# Reading a nanobody interface on FlbD, one edit at a time

Target, the flagellar protein FlbD from Bacillales (possibly one domain of it): MIQLTNFKGSTFTINAMYIEKIESLPDTTITLVNGRKYFVQESETDVIQLSTAFYQAIGFKSWHMQAGEEDGR

Starting nanobody, 122 residues: QVQLQESGGGLVQPGGSLRLSCSASGSSYPIRVMGWYRQALGKQRELVANISLSGKTYYIDSVKGRFTISRDNAKNMVYLQMNSLKPEDTAVYFCNARLNDESRGGEISDYWGQGTQVTVSS

Predicted complex (target, then binder):
């Protein structure tokens, strides 16, 4: 899950696996795979970074990203 | 429920100018982004320019330096000043409004005007 901020200043969370599209036109707009769209205060770059960190975290249980490989996989 | 009313289209010679206006009424929620799209005969509708509530703008490359979008938040108006018009700018221009719909959990709702014809021809 990644945490995002709407234009009321409230936070909400989404499953980053369900993001279909991120656009800056000019406000950051997230389209989910179900077609629902939201404005967020985070930049497109910030949303990309948050989503990338989430994917690395959920994929990381098999091996280590930063400190080298403990079992060589 | 949101109603958009466009004006300012017409016939103009190449190199000429037009200013489009659009008024929005009936919104229960702040209009986050207002903008202009255009559709030439036989083509898909394309974005031309958007402006956020804060005044940030976006333009497609083919209109940068020639078109200027602005808005009046107190009047819920958006304007498109079109200068140095070319025949390829000929299209129906549609006003668009995007807002957070709090009755739908803050999901974006899109609203469109009826369109105004812009024709650039000698």
């Amino acid at each position: 899950m990644i945490q995002l901020t709407n234009f009321k200043g409230s936070t909400f969370t989404i499953n980053a696996m369900y993001i279909e599209k991120i656009e800056s036109l000019p406000d950051t707009t997230i389209t989910l795979v179900n077609g629902r769209k939201y404005f967020v205060q985070e930049s497109e770059t910030d949303v990309i970074q948050l989503s990338t960190a989430f994917y690395q975290a959920i994929g990381f249980k098999s091996w280590h990203m930063q400190a080298g490989e403990e079992d060589g996989r | 429920q949101v109603q958009l009313q466009e004006s300012g289209g017409g016939l103009v010679q190449p190199g000429g100018s037009l200013r489009l206006s659009c008024s929005a009424s009936g919104s229960s929620y702040p209009i986050r982004v207002m903008g202009w799209y255009r559709q030439a005969l036989g083509k898909q509708r394309e974005l031309v320019a958007n402006i956020s509530l804060s005044g940030k703008t976006y333009y497609i490359d083919s209109v940068k330096g020639r078109f200027t979008i602005s808005r009046d938040n107190a009047k819920n108006m958006v304007y498109l000043q079109m200068n140095s018009l070319k025949p390829e700018d000929t299209a129906v221009y549609f006003c668009n409004a995007r807002l957070n719909d709090e009755s739908r959990g803050g999901e974006i709702s899109d609203y469109w005007g009826q369109g105004t014809q812009v024709t650039v021809s000698s």

Without any lab measurement, every structure here was predicted, and each effect was called from how a prediction model scored the interface. Numbering simply counts along each chain as shown, not by an antibody scheme. Edits are always in the nanobody.

The site on FlbD combines a loop, Leu25 to Asp27, with a strand running from Arg36 to Phe39, and Phe7 and Lys8 lie close by. It offers greasy surface (Phe7, Leu25, Pro26, Tyr38, Phe39), positive charge (Lys8, Arg36, Lys37) and one negative charge, Asp27.

In the starting model, CDR1 placed Arg32 on target Phe7, Asp27 and Phe39, and Val33 on Phe39. From CDR2, the Asn50 side chain hydrogen-bonded to the backbone of Leu25, while Lys56 and Tyr58 covered Pro26, Tyr58 reaching Leu25 too. In CDR3, Arg98 lay on Phe39, Glu102 paired with Lys8, and Glu107 paired with Arg36 and touched Tyr38. Ile108 joined its backbone to that of Lys37 and rested its side chain on Lys37, Tyr38 and Phe39.

Each mutant below was compared with the working design, meaning the best one so far. Try guessing each result before reading on.

## 1. R32L and Y58Q

This mutant changed two positions. Arg32 in CDR1 lay against target Phe7, Asp27 and Phe39, and Tyr58 in CDR2 covered Leu25 and Pro26. Leucine replaced the first and glutamine the second.

The pair was computed to be highly unfavorable, so the working design stayed as it was. The model no longer found a placement it trusted, which leaves no new contacts to read. Leucine cannot offer Asp27 a positive charge, and glutamine lacks tyrosine's aromatic ring; either loss may have contributed.

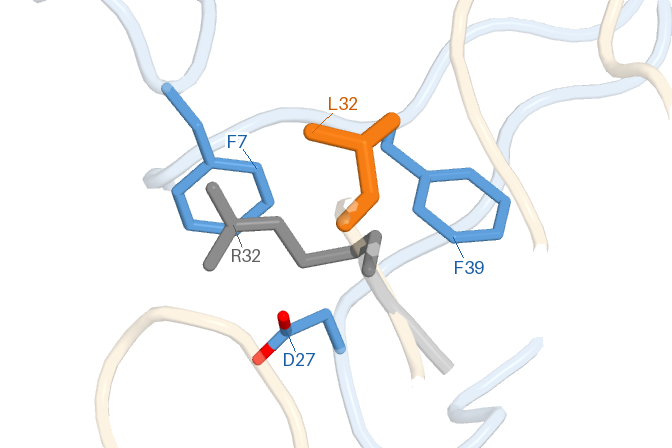
Close-up of R32L, with the old side chain in gray, the new one in orange and target residues Phe7, Asp27 and Phe39 in blue. Dashes in these pictures mark polar contacts in a single prediction; the discussion ignores those that don't recur across predictions.

## 2. R32G and G106A

Arg32, with the same three target neighbors, became glycine. In the same mutant Gly106, a CDR3 residue that only grazed target Tyr38, became alanine.

Again the result was computed to be highly unfavorable, and neither edit was kept. The predicted complex lost its dependable placement. Glycine has no side chain at all, so everything Arg32 had offered the target was gone, a likely reason for the drop, though the alanine was never tested apart from it.

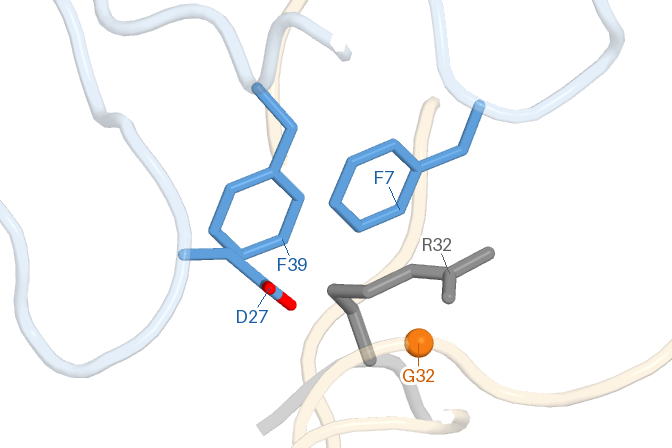
Close-up of R32G beside target residues Phe7, Asp27 and Phe39.

## 3. N100S and G106N

Both edits fell in CDR3. Asn100 made only a glancing contact with target Phe39, and Gly106 a similar one with Tyr38. They became serine and asparagine.

Together they were computed to be favorable, and both passed into the working design. Ser100 still only brushed Phe39. Asn106 now came near target Asn6, Lys8, Lys37 and Tyr38, all lightly. A polar side chain where glycine had none probably suited this polar, charged corner, but the two edits were not separated.

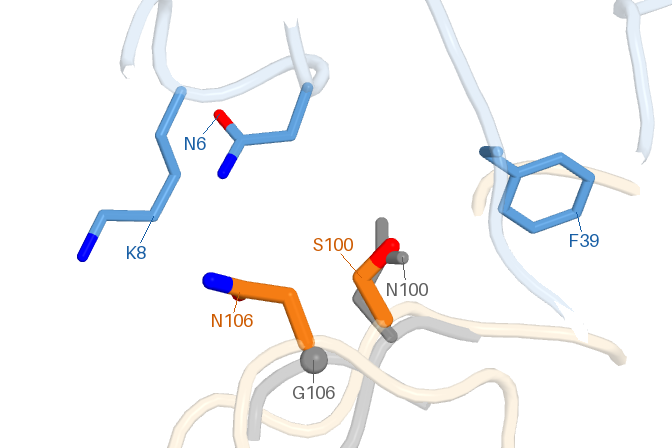
Close-up of G106N and N100S, with target residues Asn6, Lys8 and Phe39.

## 4. K56H and R98Y

Lys56 in CDR2 rested on target Pro26, and Arg98 in CDR3 on Phe39. Histidine took the first position and tyrosine the second.

The model's verdict was highly unfavorable, and the working design did not change. No trustworthy placement came out, so the contacts cannot say which edit did the harm. On paper a tyrosine beside Phe39 looks reasonable, a reminder that plausible pairings can still fail in prediction.

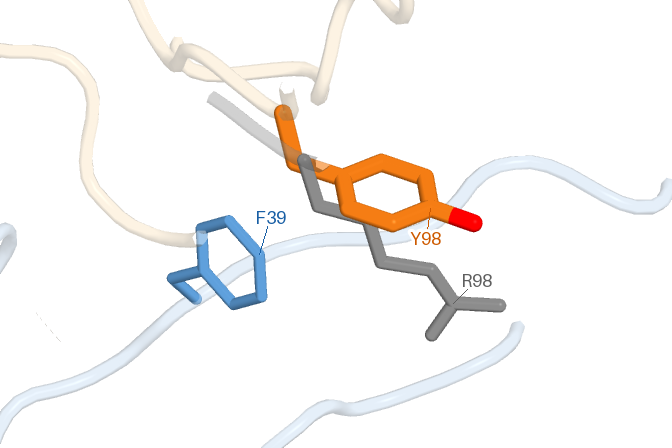
Close-up of R98Y, with target residue Phe39.

## 5. I51W and T57I

Here two CDR2 residues changed, Ile51 to tryptophan and Thr57 to isoleucine. Each had made only marginal contact with target Pro26.

Computed as a pair, they were favorable, and the working design took on both. Neither new side chain gained much directly: Trp51 had no lasting contact with the target, and Ile57 still just grazed Pro26. The visible gain lay between them in the sequence, where Ser52 and Ser54 now hydrogen-bonded to target Asp27. The benefit was therefore probably indirect, through the way the loop sat.

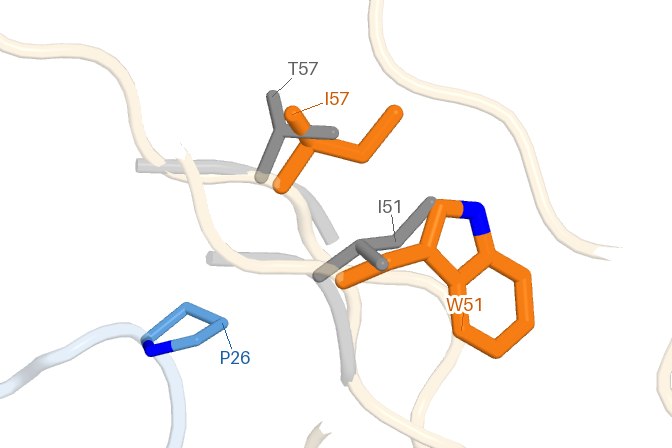
Close-up of T57I and I51W, with target residue Pro26.

## 6. R32M and Y58F

By now Arg32 also formed a salt bridge with target Asp27, besides packing on Phe7, Asp27 and Phe39. It became methionine. Tyr58, still on Leu25 and Pro26, became phenylalanine, which differs only in lacking the hydroxyl.

This mutant was computed to be highly unfavorable and was dropped. Phe58 kept both of its neighbors, but Met32 held no lasting contact with the target, and the hydrogen bonds from Ser52 and Ser54 to Asp27 disappeared. A new one from Asn106 to target Asn6 did not make up for this. Losing the positive charge opposite Asp27 is the likelier cause, though the edits came together.

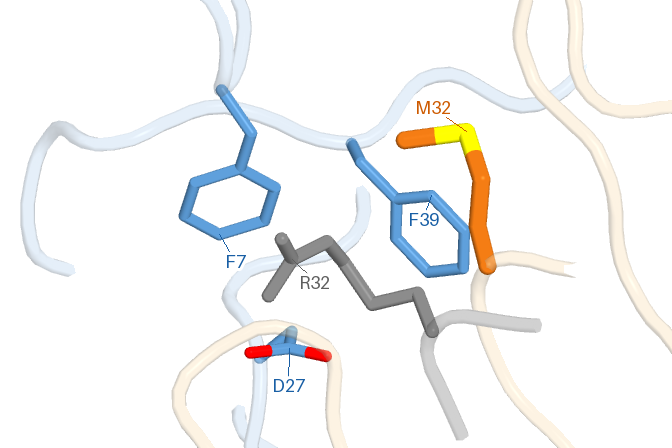
Close-up of R32M, with target residues Phe7, Asp27 and Phe39.

## 7. V33R and N106S

Val33 in CDR1 sat on target Phe39, and Asn106 in CDR3 lay lightly near Asn6, Lys8, Lys37 and Tyr38. The edits put arginine at 33 and serine at 106.

The combination came out as unfavorable by computation, and the working design held. Both new residues did find hydrogen bonds, Arg33 to the backbone of target Leu25 and Ser106 to Asn6. Yet Val33's packing on Phe39 was gone, and so was Arg32's salt bridge with Asp27. Trading a small greasy side chain for a large charged one beside Phe39 probably cost more than it gained.

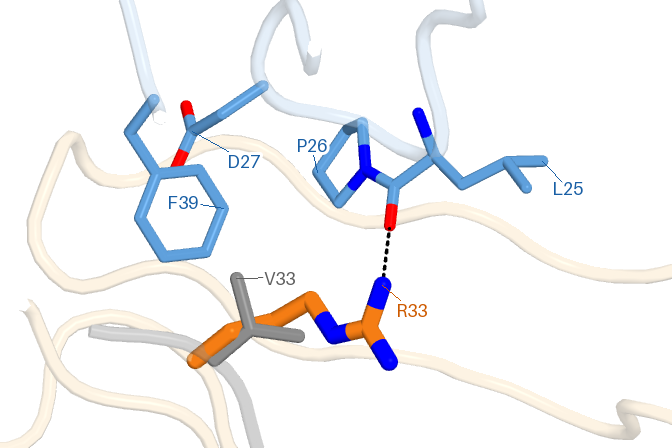
Close-up of V33R, with target residues Leu25, Pro26, Asp27 and Phe39.

## 8. S54E and I108L

Ser54 in CDR2 hydrogen-bonded to target Asp27. Ile108 in CDR3 paired backbone to backbone with Lys37 and packed on Lys37, Tyr38 and Phe39. Glutamate and leucine were the replacements.

Highly unfavorable was the computed result, and neither edit was adopted. The model lost confidence in how the partners fit. Glutamate would put a second negative charge next to Asp27, where repulsion is expected, but this mutant alone cannot clear the leucine.

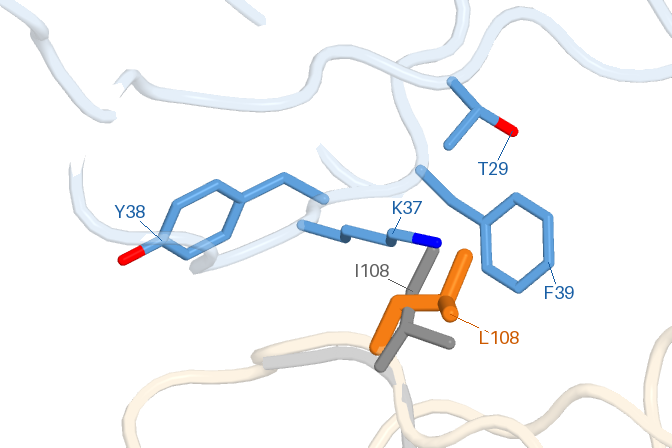
Close-up of I108L, with target residues Thr29, Lys37, Tyr38 and Phe39.

## 9. K56R and S100N

Lys56 still lay on target Pro26, and Ser100 still brushed Phe39. Arginine replaced the lysine, and position 100 went back to its original asparagine.

The mutant was computed to be unfavorable, so lysine and serine stayed. On contacts alone it looked like an improvement: Arg56 kept Pro26 and added a salt bridge with target Asp27, while Asn100 touched Phe39 as lightly as serine had. The contacts do not explain the loss.

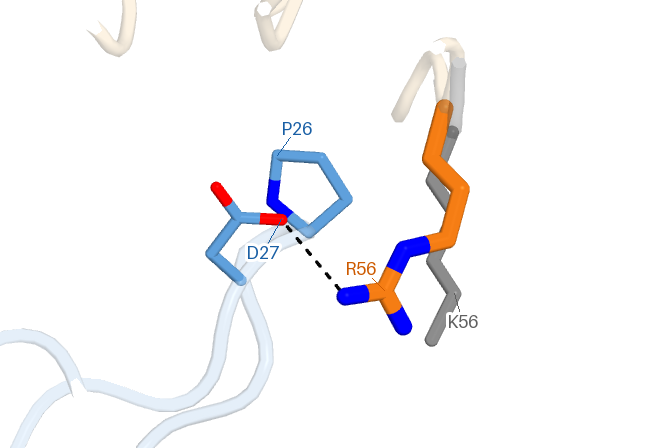
Close-up of K56R, with target residues Pro26 and Asp27.

## 10. I108D

This was a single edit. Ile108, with its backbone pairing to target Lys37 and its side chain on Lys37, Tyr38 and Phe39, became aspartate.

It was computed to be highly unfavorable, and isoleucine remained. The placement fell apart in the model. Aspartate is small and charged, a poor substitute for a greasy side chain facing Tyr38 and Phe39, and that mismatch is the probable reason.

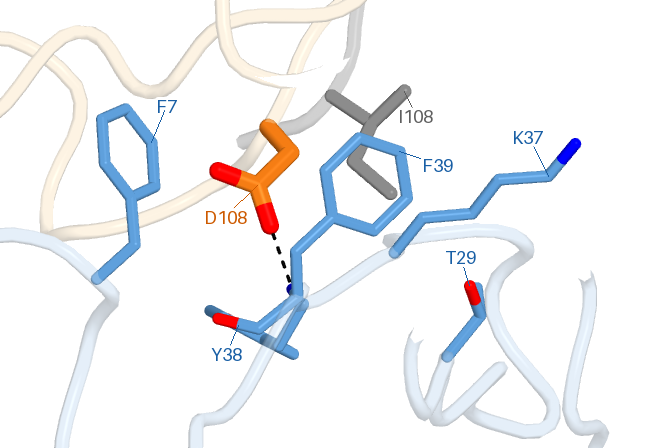
Close-up of I108D, with target residues Phe7, Thr29, Lys37, Tyr38 and Phe39.

## 11. G105S

Gly105, in CDR3, just grazed target Tyr38. Serine adds a small polar side chain there.

By computation the change was unfavorable, and the glycine was retained. Ser105 met Tyr38 as faintly as before, so the contacts give no clear reason. Glycine's unusual backbone freedom may have mattered to the loop, but that is only a guess.

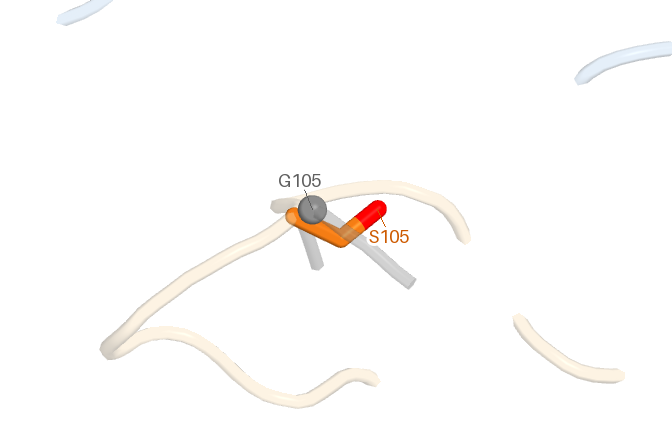
Close-up of G105S, where no target residue is close enough to be drawn.

## 12. E107H

Glu107 in CDR3 packed on target Arg36 and Tyr38. Histidine took its place.

The model computed this as unfavorable, and the working design kept its glutamate. His107 stayed on Tyr38 but lost Arg36. A negatively charged side chain naturally suits a neighboring arginine, and histidine does not supply that charge, which probably accounts for the loss.

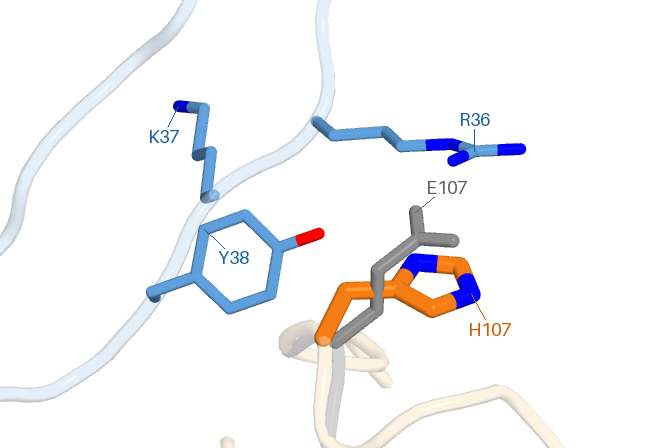
Close-up of E107H, with target residues Arg36, Lys37 and Tyr38.

## 13. N50Q

Through its side chain, Asn50 in CDR2 hydrogen-bonded to the backbone of target Leu25. Glutamine carries the same amide group on a longer arm.

The longer version was computed to be unfavorable and was not carried forward. Gln50 packed on Pro26 instead of making the hydrogen bond. Around it, Leu47 and Tyr58 came off Leu25, and Tyr58 also left Pro26, while Val33 moved onto Pro26. The extra length was probably too much for this spot.

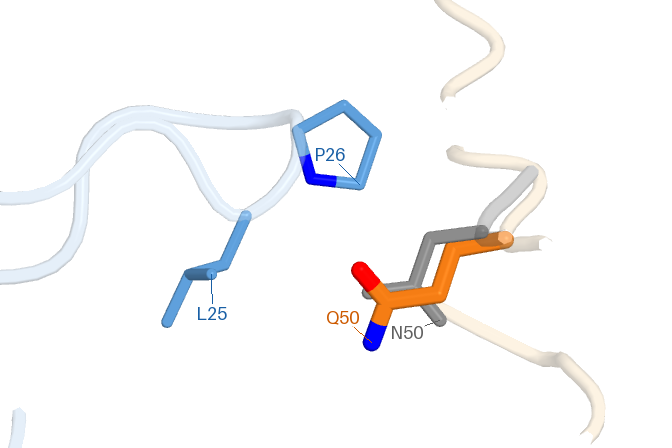
Close-up of N50Q, with target residues Leu25 and Pro26.

## 14. R32K

This time Arg32 changed alone, to lysine, which keeps the positive charge. The arginine had packed on target Phe7, Asp27 and Phe39 and formed a salt bridge with Asp27.

Even so, the edit was computed to be highly unfavorable, and arginine stayed. Lys32 kept the salt bridge and still packed on Phe7 and Phe39, losing only its packing on Asp27. Charge alone was evidently not enough in the model; arginine's broader charged group may serve better here, though the drop was larger than the contacts suggest.

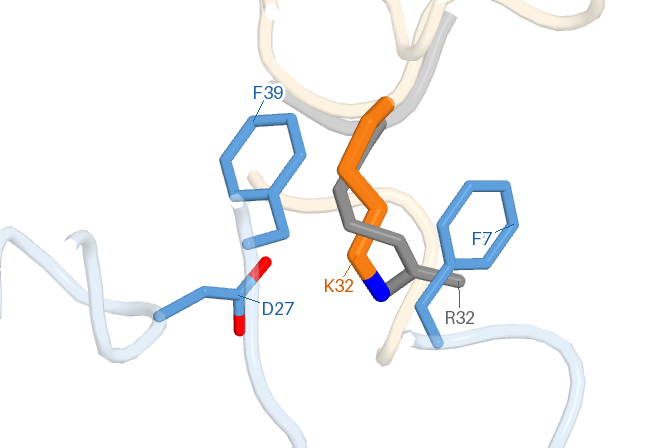
Close-up of R32K, with target residues Phe7, Asp27 and Phe39.

## 15. R98Q

Arg98 in CDR3, still packed on target Phe39, became glutamine, which is polar but uncharged.

The edit was computed to be favorable and joined the working design. Gln98 stayed on Phe39. Nearby, Glu102 exchanged its contacts with Lys8, salt bridge included, for hydrogen bonds to target Asn6 and Ser10, and Asn106 gained one to Asn6. Removing a positive charge near the target's own Lys37 may have helped. R98Y removed it too, but alongside K56H, so that earlier failure does not settle the matter.

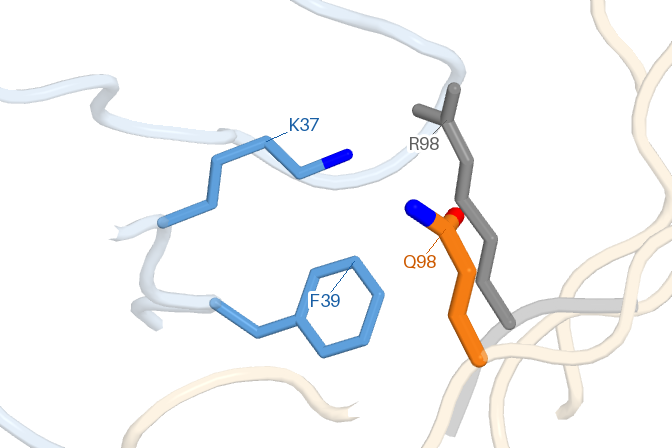
Close-up of R98Q, with target residues Lys37 and Phe39.

## 16. I57V and I108N

Ile57 in CDR2 only skimmed target Pro26, and it became valine. Ile108, in its usual place on Lys37, Tyr38 and Phe39, became asparagine.

The two together were computed to be highly unfavorable, and the working design was left alone. Val57 touched Pro26 as slightly as before. Asn108 kept the backbone pairing and all three neighbors, and even added a hydrogen bond to the backbone of Phe39, but Asp110 lost its salt bridge with Lys37. A polar side chain in a largely greasy spot is the likeliest problem.

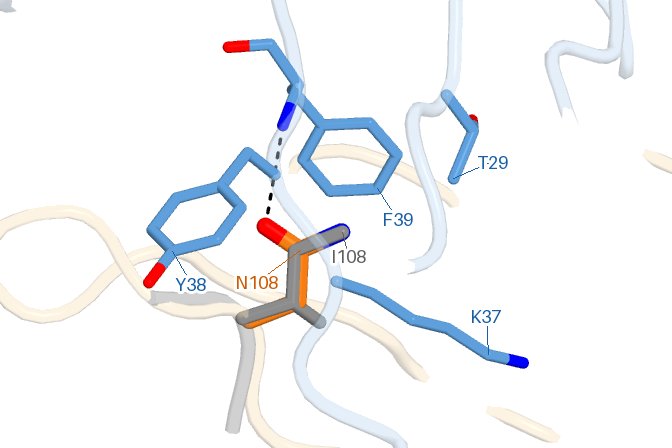
Close-up of I108N, with target residues Thr29, Lys37, Tyr38 and Phe39.

## 17. N50S

Asn50, hydrogen-bonded to the backbone of target Leu25, was changed again, now to the shorter serine.

This too was computed to be unfavorable, so asparagine was kept. Ser50 did hold a hydrogen bond to the backbone of Leu25. Elsewhere Glu102 returned to target Lys8, salt bridge and all. Serine's smaller size may have left the spot less well filled, but the contacts do not settle it.

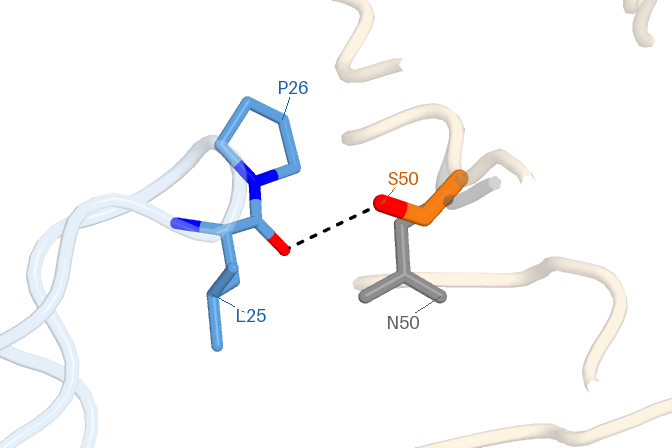
Close-up of N50S, with target residues Leu25 and Pro26.

## 18. Y58N

Tyr58, on target Leu25 and Pro26, was edited by itself to asparagine.

A highly unfavorable effect was computed, and the tyrosine stayed in the working design. Asn58 kept Pro26 and gained a hydrogen bond to the backbone of Ser24, but gave up Leu25. Leu47 left Leu25 as well, and Asp110 lost its salt bridge with Lys37. The small polar side chain probably could not replace the broad aromatic surface of tyrosine.

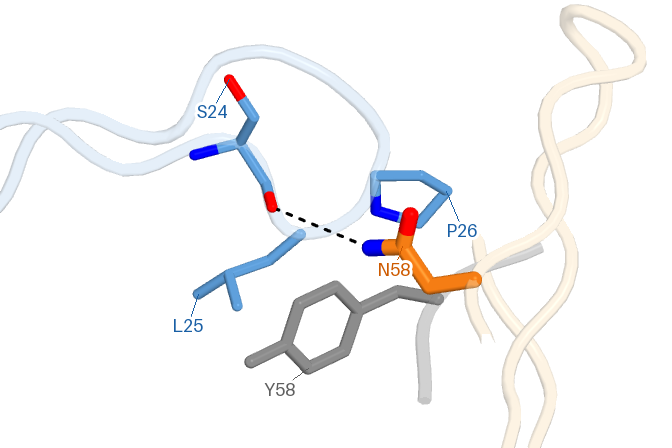
Close-up of Y58N, with target residues Ser24, Leu25 and Pro26.

## 19. I108L

Leucine returned at position 108, this time without a partner edit. Ile108 had its backbone pairing with target Lys37 and packed on Lys37, Tyr38 and Phe39.

Alone, the edit was still computed to be highly unfavorable, and isoleucine was kept. Leu108 preserved the backbone pairing and its contact with Lys37 and Phe39, but lost Tyr38. Glu102 went back to Lys8, and the hydrogen bonds from Glu102 and Asn106 to target Asn6 and Ser10 vanished. Since the two side chains are equally greasy and equal in size, their different branching is the likely cause.

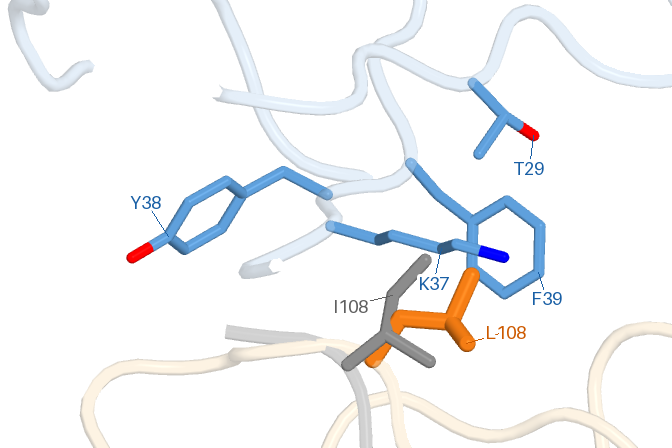
Close-up of I108L made alone, with target residues Thr29, Lys37, Tyr38 and Phe39.

## The final design

The best design overall was the one reached with R98Q. It carried five edits, N100S, G106N, I51W, T57I and R98Q, and was computed to be far more favorable than the start, with a confidently predicted interface.

Final nanobody: QVQLQESGGGLVQPGGSLRLSCSASGSSYPIRVMGWYRQALGKQRELVANWSLSGKIYYIDSVKGRFTISRDNAKNMVYLQMNSLKPEDTAVYFCNAQLSDESRGNEISDYWGQGTQVTVSS

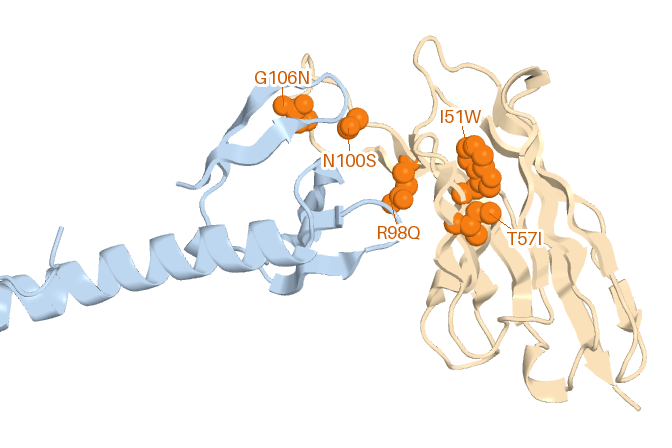
The whole final complex, with the target in pale blue, the nanobody in pale orange and the side chains that differ from the start as orange spheres.

## What this target wants from a binder

The predictions favored arginine at position 32, facing target Phe7, Asp27 and Phe39. Lysine failed there on its own, and leucine, glycine and methionine failed in company. Position 108 called just as firmly for isoleucine against Lys37, Tyr38 and Phe39: leucine and aspartate each failed alone, and asparagine failed beside another edit.

Over Leu25 and Pro26, the predictions favored a tyrosine at 58. Asparagine was highly unfavorable there by itself, while glutamine and phenylalanine were tried only with changes at Arg32. Position 50 wanted asparagine, as both the longer glutamine and the shorter serine scored worse. Glutamate suited 107, next to Arg36, and glycine suited 105.

At 98, uncharged glutamine on Phe39 was preferred to arginine. Other lessons are softer because edits came together: asparagine at 106 with serine at 100, and tryptophan at 51 with isoleucine at 57, helped as pairs. Keeping Val33, Ser54 and Lys56 also looks prudent, though none was tested alone.

What to avoid, on these predictions, is polar or acidic side chains facing Tyr38 and Phe39 at position 108, and any loss of arginine opposite Asp27. Nor should a new hydrogen bond or salt bridge be taken as proof of progress: several mutants gained one and still scored worse.